Biochemist: The target is an Immunity protein 63 domain-containing protein from Eubacteriales: MEVKILETDELKNEMECQINSVLPDLSLNNINFSIGTDNSPEGIYIYMQNDMYHYVITEKGKVCIHRQINTEEEVLWIILNEILFQVALDYAIQNRIPGKDFRRKLFEKEIELFSKFGVNFGRRKDEEINEILKRRPYNDK

The starting nanobody, numbered sequentially like the target, is: EVQLVESGGGVVQPGGSLRLSCVASRIISSSSANAWYRQTPGNQRDWLATILSSGRKVYADSVKGRFTVSRDNAKNTVYLQMNSLRPEDTALYYCRDDYDKYWGQGTLVTVSS

Folding the sequences together gives this model.
């Protein structure tokens, strides 16, 4: 089917709709759906410009990250990474098992949350976690 | 175009069990991920369970402890074992893999006395 690139306001609404249909209580308030450049306020910026989505992070008056993104699916992936980590972290803190690596609960919850948004998102998060664990295996106690 | 076909639905009493099957028209790779969803009329589809290529299984809280997802690569089949069924489990059940763009027809599970 045709691929349509959404204007920034349409993109914001689409991402909010998709995210809140799965997890109604999540907020995107920490993401600016506007152009981010040098001397923009510190933060995360997602916008459409020149038929392309842009993901920009600014710190101390400078653009530190600038990614160009072709698809809504990848925009959604980026947004989910920005917002679901804290949800999973809160869960892991509340469900800590003495004598077990804290990351067991964190990673389990991350995979669960991403899986709610799609089979591909769950798989992708699991792959990232497995790479982390190859370098830093679980360390119980 | 690859299609996943759900089967095994039916009518069962509360507390009963059913096993759903999802058969692929192509060989299920050990690197694939598979998931089950369900839907009631007028509502969005709810994710239930995922089995990942690593063998890891994750479940929604609503089915944890009652449902088990599994995969038999030799039979090109993904299963959902549903135990301790409740009337609120009545729904149309769907399976997906990480390649599919489309939803199938699903298989209907009715839990009633």
């Amino acid at each position: 089917m045709e691929v349509k690139i959404l204007e920034t306001d349409e993109l914001k609404n689409e991402m909010e709709c998709q995210i809140n249909s799965v997890l109604p209580d999540l907020s995107l308030n920490n993401i600016n759906f506007s152009i981010g450049t040098d001397n923009s306020p510190e933060g995360i910026y997602i916008y459409m410009q020149n038929d392309m989505y842009h993901y920009v992070i600014t710190e101390k008056g400078k653009v530190c990250i600038h990614r160009q993104i072709n698809t809504e699916e990848e925009v959604l992936w980026i947004i989910l990474n920005e917002i679901l980590f804290q949800v999973a972290l809160d869960y892991a803190i509340q469900n800590r098992i003495p004598g077990k690596d804290f990351r067991r609960k964190l990673f389990e919850k991350e995979i669960e949350l991403f899986s709610k948004f799609g089979v591909n998102f769950g798989r992708r998060k699991d792959e990232e976690i497995n790479e982390i664990l190859k370098r830093r295996p679980y360390n119980d106690k | 175009e690859v299609q996943l076909v759900e089967s095994g639905g039916g009518v069962v009493q509360p507390g009963g069990s059913l096993r759903l099957s999802c058969v692929a028209s192509r060989i299920i790779s050990s690197s694939s991920a598979n998931a089950w969803y369900r839907q009631t009329p007028g509502n969005q589809r709810d994710w239930l369970a995922t089995i990942l290529s690593s063998g890891r299984k994750v479940y929604a809280d609503s089915v944890k402890g009652r449902f088990t997802v599994s995969r038999d690569n030799a039979k090109n089949t993904v299963y959902l074992q549903m135990n301790s069924l409740r009337p609120e489990d009545t729904a149309l059940y769907y399976c997906r893999d990480d390649y599919d763009k489309y939803w199938g027809q699903g298989t209907l599970v009715t839990v009633s006395s």

Structural biologist: All the structures and outcomes here come from computation, not from experiment.

Biochemist: The first mutant is A35->Y/S54->Y. In CDR1, A35 grazes the target's V119, and in CDR2, S54 hydrogen-bonds to its D126. Is the pair predicted to damage binding?

Structural biologist: Yes, severely. No reliable binding mode emerges. Two bulky rings replacing small side chains may crowd the interface, though I can't apportion the blame.

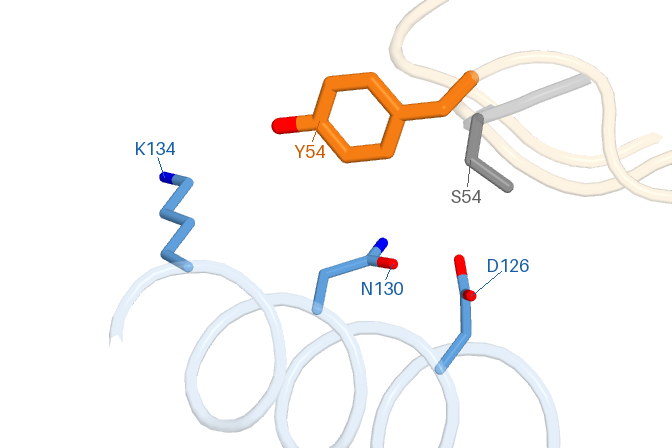
S54->Y near the target's D126, N130 and K134; in close-ups the old side chain is gray, the new one orange and target residues blue. In every panel, a dashed line is a polar contact in that particular model; the text follows the consensus of the predictions, so the two can differ.

Biochemist: L52, in CDR2, rests against the target's R123 and D126. Might L52->E be expected to bind more poorly?

Structural biologist: Yes, far poorer binding is expected, and the model cannot place the nanobody with confidence. Glutamate could in principle pair with R123, but it probably pays more for losing a greasy contact and bringing negative charge beside D126.

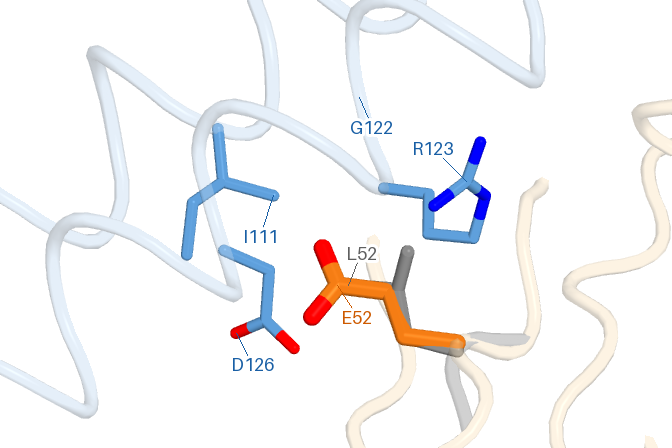
L52->E, overlaid on the parent's pose, with the target's I111, G122, R123 and D126.

Biochemist: V58, also in CDR2, packs against the target's I111. Does V58->R disrupt the modelled association?

Structural biologist: Yes, badly, leaving no dependable pose. The target has glutamates nearby, but I111 is hydrophobic, and a charged group is likely a poor cover for it.

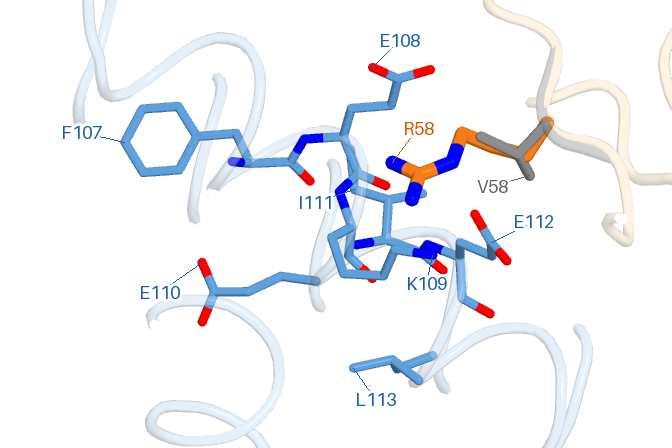
V58->R, overlaid on the parent's pose, with target residues F107 through L113.

Biochemist: R56, in CDR2, touches the target's I111 and forms a salt bridge with its D126. True or false: R56->W strengthens predicted binding.

Structural biologist: False; it gets weaker, and the pose becomes uncertain. Tryptophan offers plenty of surface but no positive charge, so the missing salt bridge is a plausible cause.

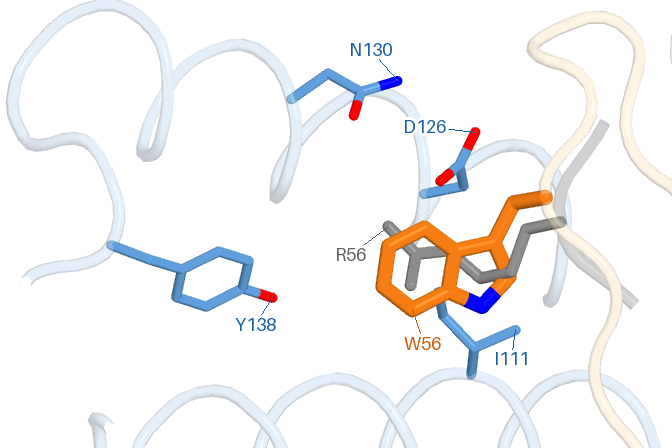
R56->W with the target's I111, D126, N130 and Y138.

Biochemist: Take L52->M, again replacing the leucine that lies on the target's R123 and D126. Does it retain, exceed or fall short of the parent sequence's computed binding?

Structural biologist: It exceeds it and becomes the parent sequence. Methionine keeps both contacts, and the binder's framework Y37 gains hydrogen bonds to the target backbone at S115 and V119. That comes despite three lost binder-to-target contacts: S54 to D126, R56 to I111, and K64's salt bridge to E112. A flexible, unbranched, nonpolar side chain may let the nanobody settle differently against the helical surface.

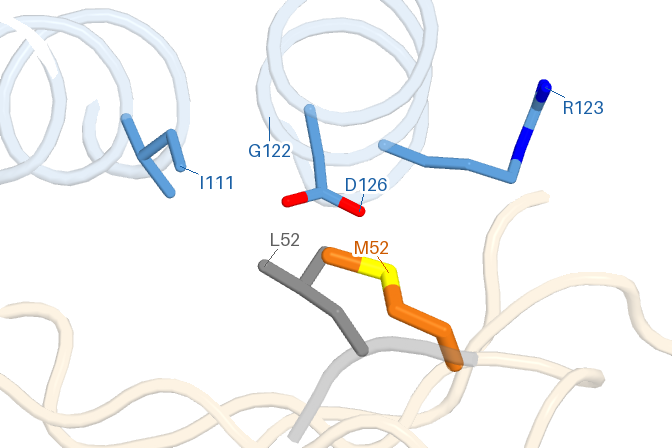
L52->M with the target's I111, G122, R123 and D126.

Biochemist: In this parent, R56 still pairs with the target's D126. What is the expected affinity change for R56->F?

Structural biologist: A large decrease, with no credible pose. Phenylalanine offers the aspartate neither a charge nor a hydrogen bond, which suggests again that bulk cannot replace the salt bridge.

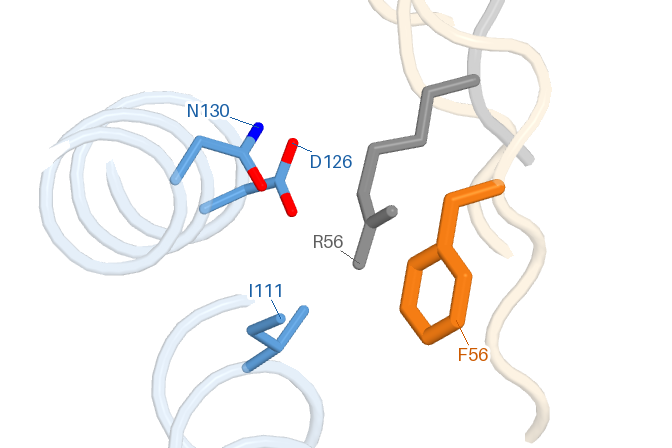
R56->F with the target's I111, D126 and N130.

Biochemist: Next is S31->K/V58->W. S31, in CDR1, has no consistent contact, while V58 sits on the target's I111. Does this damage predicted binding?

Structural biologist: It doesn't; binding improves, and both swaps enter the parent sequence. W58 spreads over the target's F107, E108 and I111 and hydrogen-bonds to D126. The binder's framework W47 also shifts, gaining the target's I111 and leaving K116. An indole can cover a hydrophobic patch while donating a hydrogen bond, so W58 is the likelier contributor. K31 makes no lasting contact, but neither swap is tested alone.

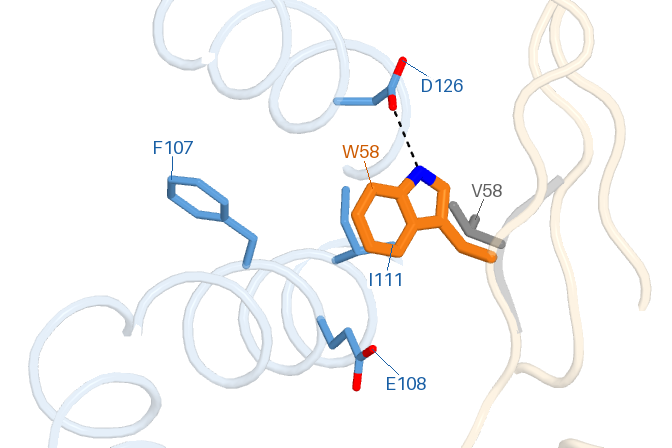
V58->W with the target's F107, E108, I111 and D126.

Biochemist: N34, in CDR1, brushes the target's V119, and R56 now touches N130 besides pairing with D126. Might N34->M/R56->N be expected to bind more poorly?

Structural biologist: Yes, poorer binding is expected. M34 finds no regular partner. N56 hydrogen-bonds to D126 and N130, and the binder's S54 regains its bond to D126. These neutral bonds may not make up for the salt bridge, although M34 could also be costly.

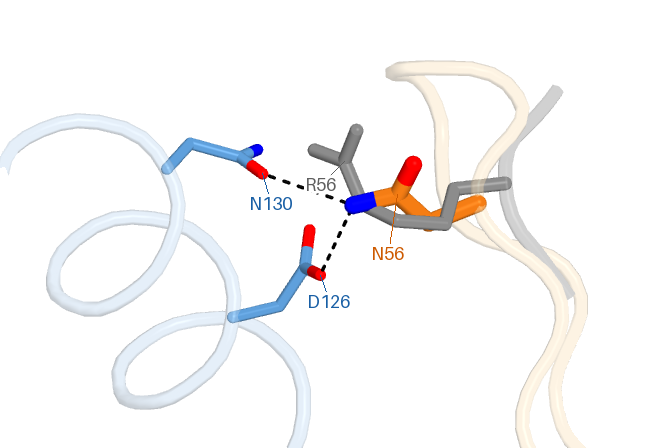
R56->N with the target's D126 and N130.

Biochemist: D97, in CDR3, only skims the target's V119. Does D97->S disrupt association in the model?

Structural biologist: No, association is about the same, and the parent sequence stays. Serine skims V119 just as lightly, so the aspartate's charge seems to matter little here.

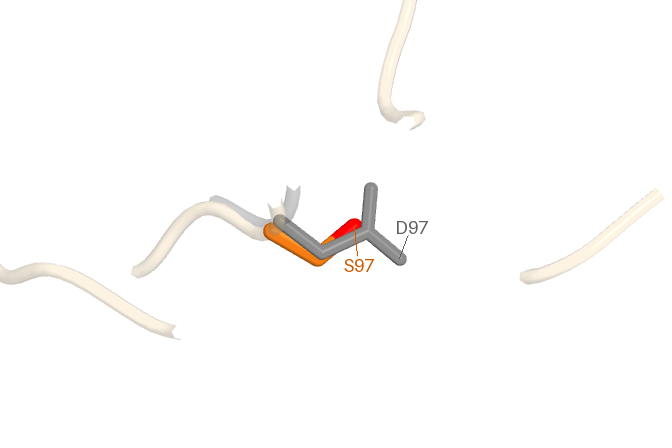
D97->S, with no target residue near enough to draw.

Biochemist: M52 lies against the target's R123 and D126. True or false: M52->D strengthens predicted binding.

Structural biologist: False; it gets much weaker, with no trustworthy pose. This echoes the glutamate result. A carboxylate here probably repels D126, and short aspartate gives up methionine's packing as well.

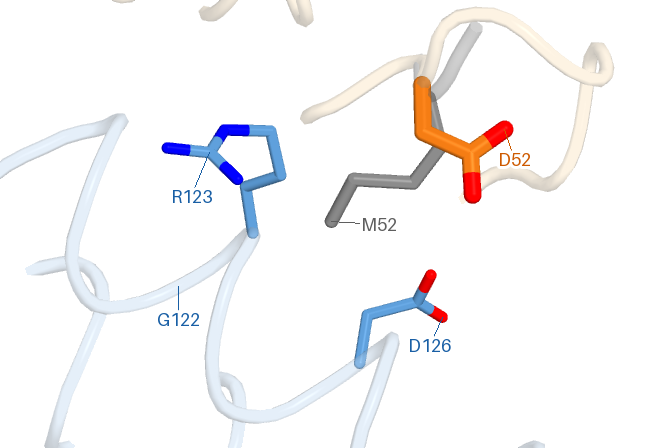
M52->D, overlaid on the parent's pose, with the target's G122, R123 and D126.

Biochemist: In CDR1, A33 packs against the target's R123, while Y59 in CDR2 has no stable contact. How does the computed binding of A33->V/Y59->V compare with the parent's?

Structural biologist: It falls far short, and the model settles on no clear arrangement. Branched valine may not fit where alanine meets R123. Alternatively, losing Y59 could unsettle the segment carrying W58.

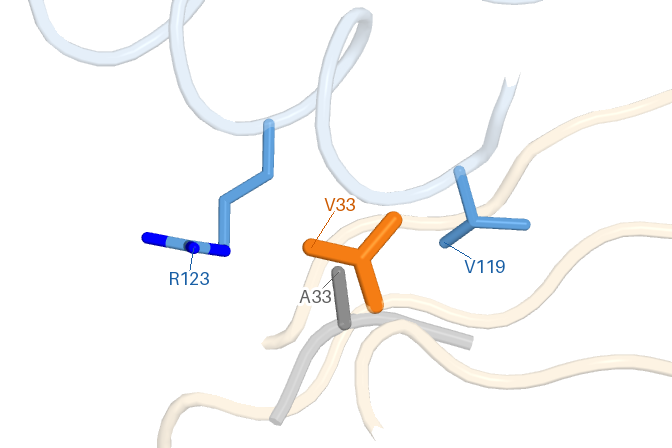
A33->V with the target's V119 and R123.

Biochemist: What affinity change is expected for A33->Q alone, at that same contact with the target's R123?

Structural biologist: A steep decrease, again without a reliable pose. This time position 33 is responsible on its own. Both replacements are larger than alanine, so I infer there is little room beside R123.

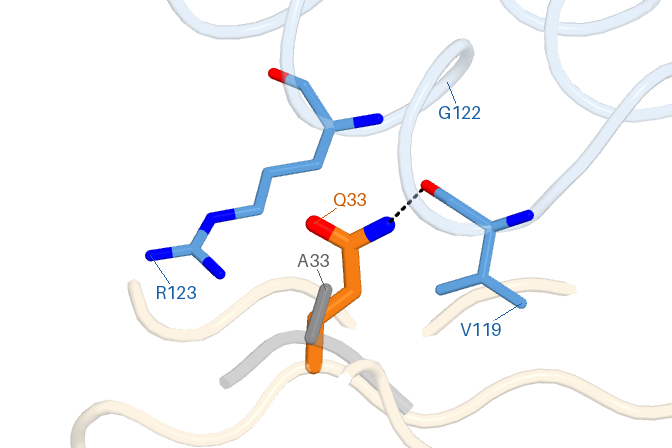
A33->Q with the target's V119, G122 and R123.

Biochemist: Consider N34->D/D98->E. N34 grazes the target's V119. D98, in CDR3, packs against V119, N120 and R123 and forms a salt bridge with R123. Is binding predicted to suffer?

Structural biologist: It is, heavily, and no convincing complex forms in the model. Glutamate keeps the charge, but its extra length may spoil a close fit. D34 also adds a charge near hydrophobic V119, so either could be responsible.

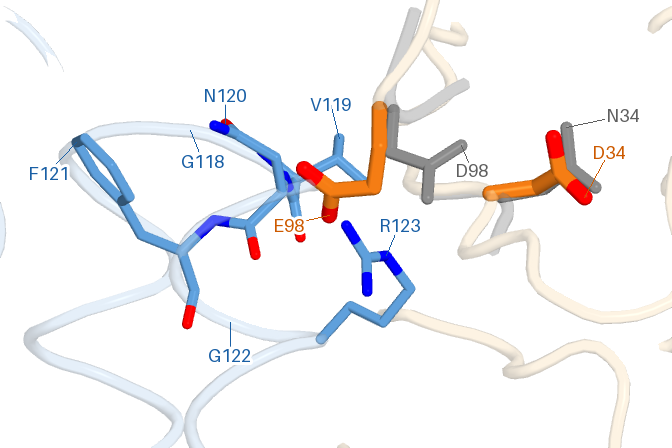
N34->D/D98->E, overlaid on the parent's pose, with target residues G118 through R123.

Biochemist: A35 now packs against the target's V119, which R96 in CDR3 touches only lightly. Should we expect poorer binding from A35->T/R96->E?

Structural biologist: Yes, much poorer, with the pose unresolved. Threonine may crowd V119, as tyrosine may have earlier. But R96->E also reverses a charge right beside the binder's D97 and D98, and the two effects can't be separated.

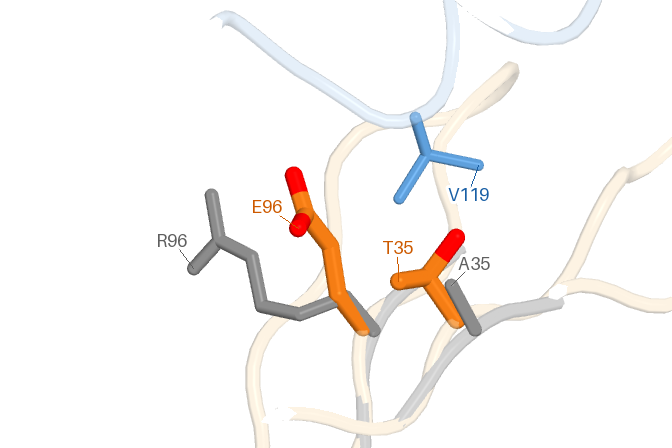
A35->T/R96->E, overlaid on the parent's pose, with the target's V119.

Biochemist: R56 engages the target's D126 and N130, while W58 covers F107, E108 and I111 and bonds to D126. Does R56->S/W58->V disrupt the predicted association?

Structural biologist: Yes, greatly. S56 holds no steady contact, and V58 reaches only I111. The binder's W47 slips from the target's I111 back to K116, and its K64 loses a salt bridge with E108. Giving up both polar links to D126 along with the broad aromatic contact probably explains the drop.

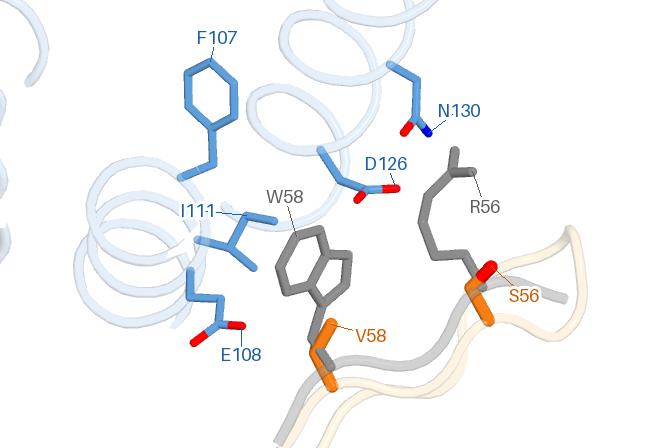
R56->S/W58->V with the target's F107, E108, I111, D126 and N130.

Biochemist: Now R56->D alone, replacing the arginine that meets the target's D126 and N130. True or false: modelled binding strengthens.

Structural biologist: False; it weakens sharply. D56 puts a negative charge next to D126, likely turning attraction into repulsion. The interface shifts too: the binder's W58 loses F107, W47 loses I111, and D98 loses V119. New packing elsewhere, including the binder's M52 on I111, doesn't compensate.

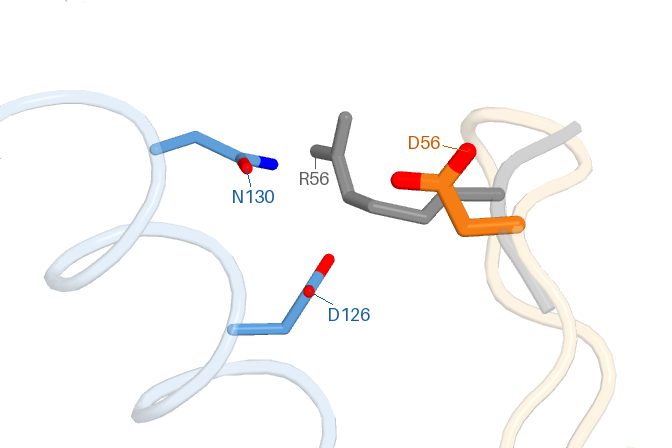
R56->D with the target's D126 and N130.

Biochemist: D97 skims the target's V119, while D98 contacts V119 and N120 and pairs with R123. Does D97->F/D98->Y retain, exceed or fall short of the parent's predicted binding?

Structural biologist: It falls far short. F97 has no consistent contact, and Y98 keeps only packing against R123, though the binder's R96 moves onto V119. The lost salt bridge is my main suspect, but F97 may contribute.

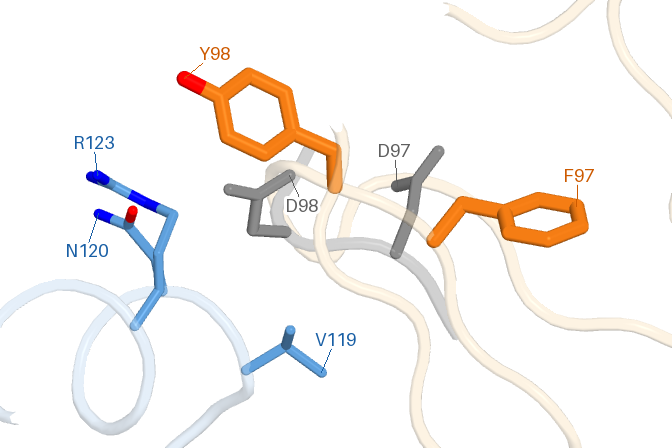
D97->F/D98->Y with the target's V119, N120 and R123.

Biochemist: What is the expected affinity change for D97->V, at that glancing contact with the target's V119?

Structural biologist: None to speak of, so the parent sequence stays. Valine still only grazes V119. The binder's D98 gains a backbone hydrogen bond to the target's N120, and its Y99 packs there, while D98's packing and Y37's bond at V119 are lost. These changes seem to balance.

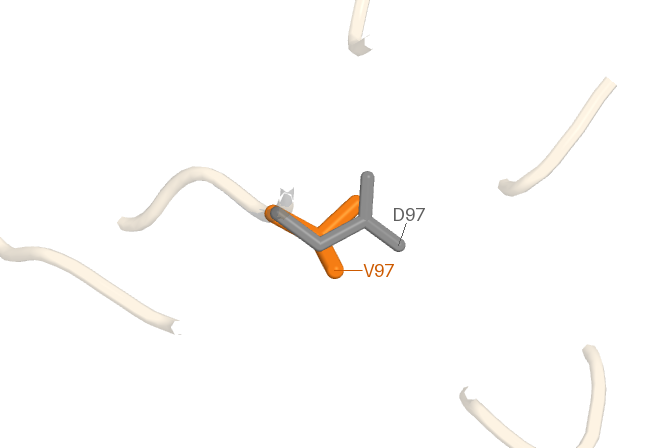
D97->V, with no target residue near enough to draw.

Biochemist: Which design comes out best overall?

Structural biologist: The one carrying S31->K/L52->M/V58->W. It is predicted to bind far better than the start, though its modelled interface is only moderately confident.

Its sequence is: EVQLVESGGGVVQPGGSLRLSCVASRIISSKSANAWYRQTPGNQRDWLATIMSSGRKWYADSVKGRFTVSRDNAKNTVYLQMNSLRPEDTALYYCRDDYDKYWGQGTLVTVSS

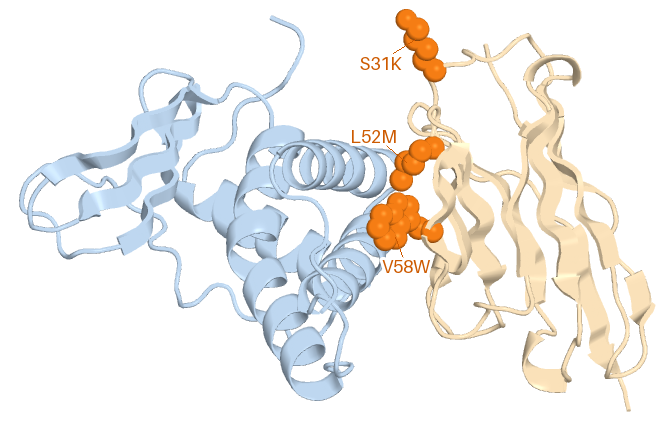
The final complex, with the target pale blue, the binder pale orange and side chains that differ from the start as orange spheres.

Biochemist: So what does this target want from a binder?

Structural biologist: The predictions favor hydrophobic cover of its helical surface, anchored by complementary charges. In the binder's CDR2, that means a flexible nonpolar methionine at 52 against the target's R123 and D126, arginine at 56 to pair with D126, and probably tryptophan at 58 over F107, E108 and I111. They also favor a small alanine at 33 and, on evidence from paired swaps only, alanine at 35 against V119 and aspartate at 98 to pair with R123.

The binder's framework contributes too, although no swap probes it. Y37 bonds to the target backbone at S115 and V119, W47 covers I111, E112 and S115, Q44 bonds to the backbone of S21, and K64 pairs with E108.

The binder's position 97 tolerates serine or valine. The things to avoid, by these predictions, are acids at 52 or 56 near the target's D126, aromatics in place of R56, arginine at 58, and larger side chains at 33.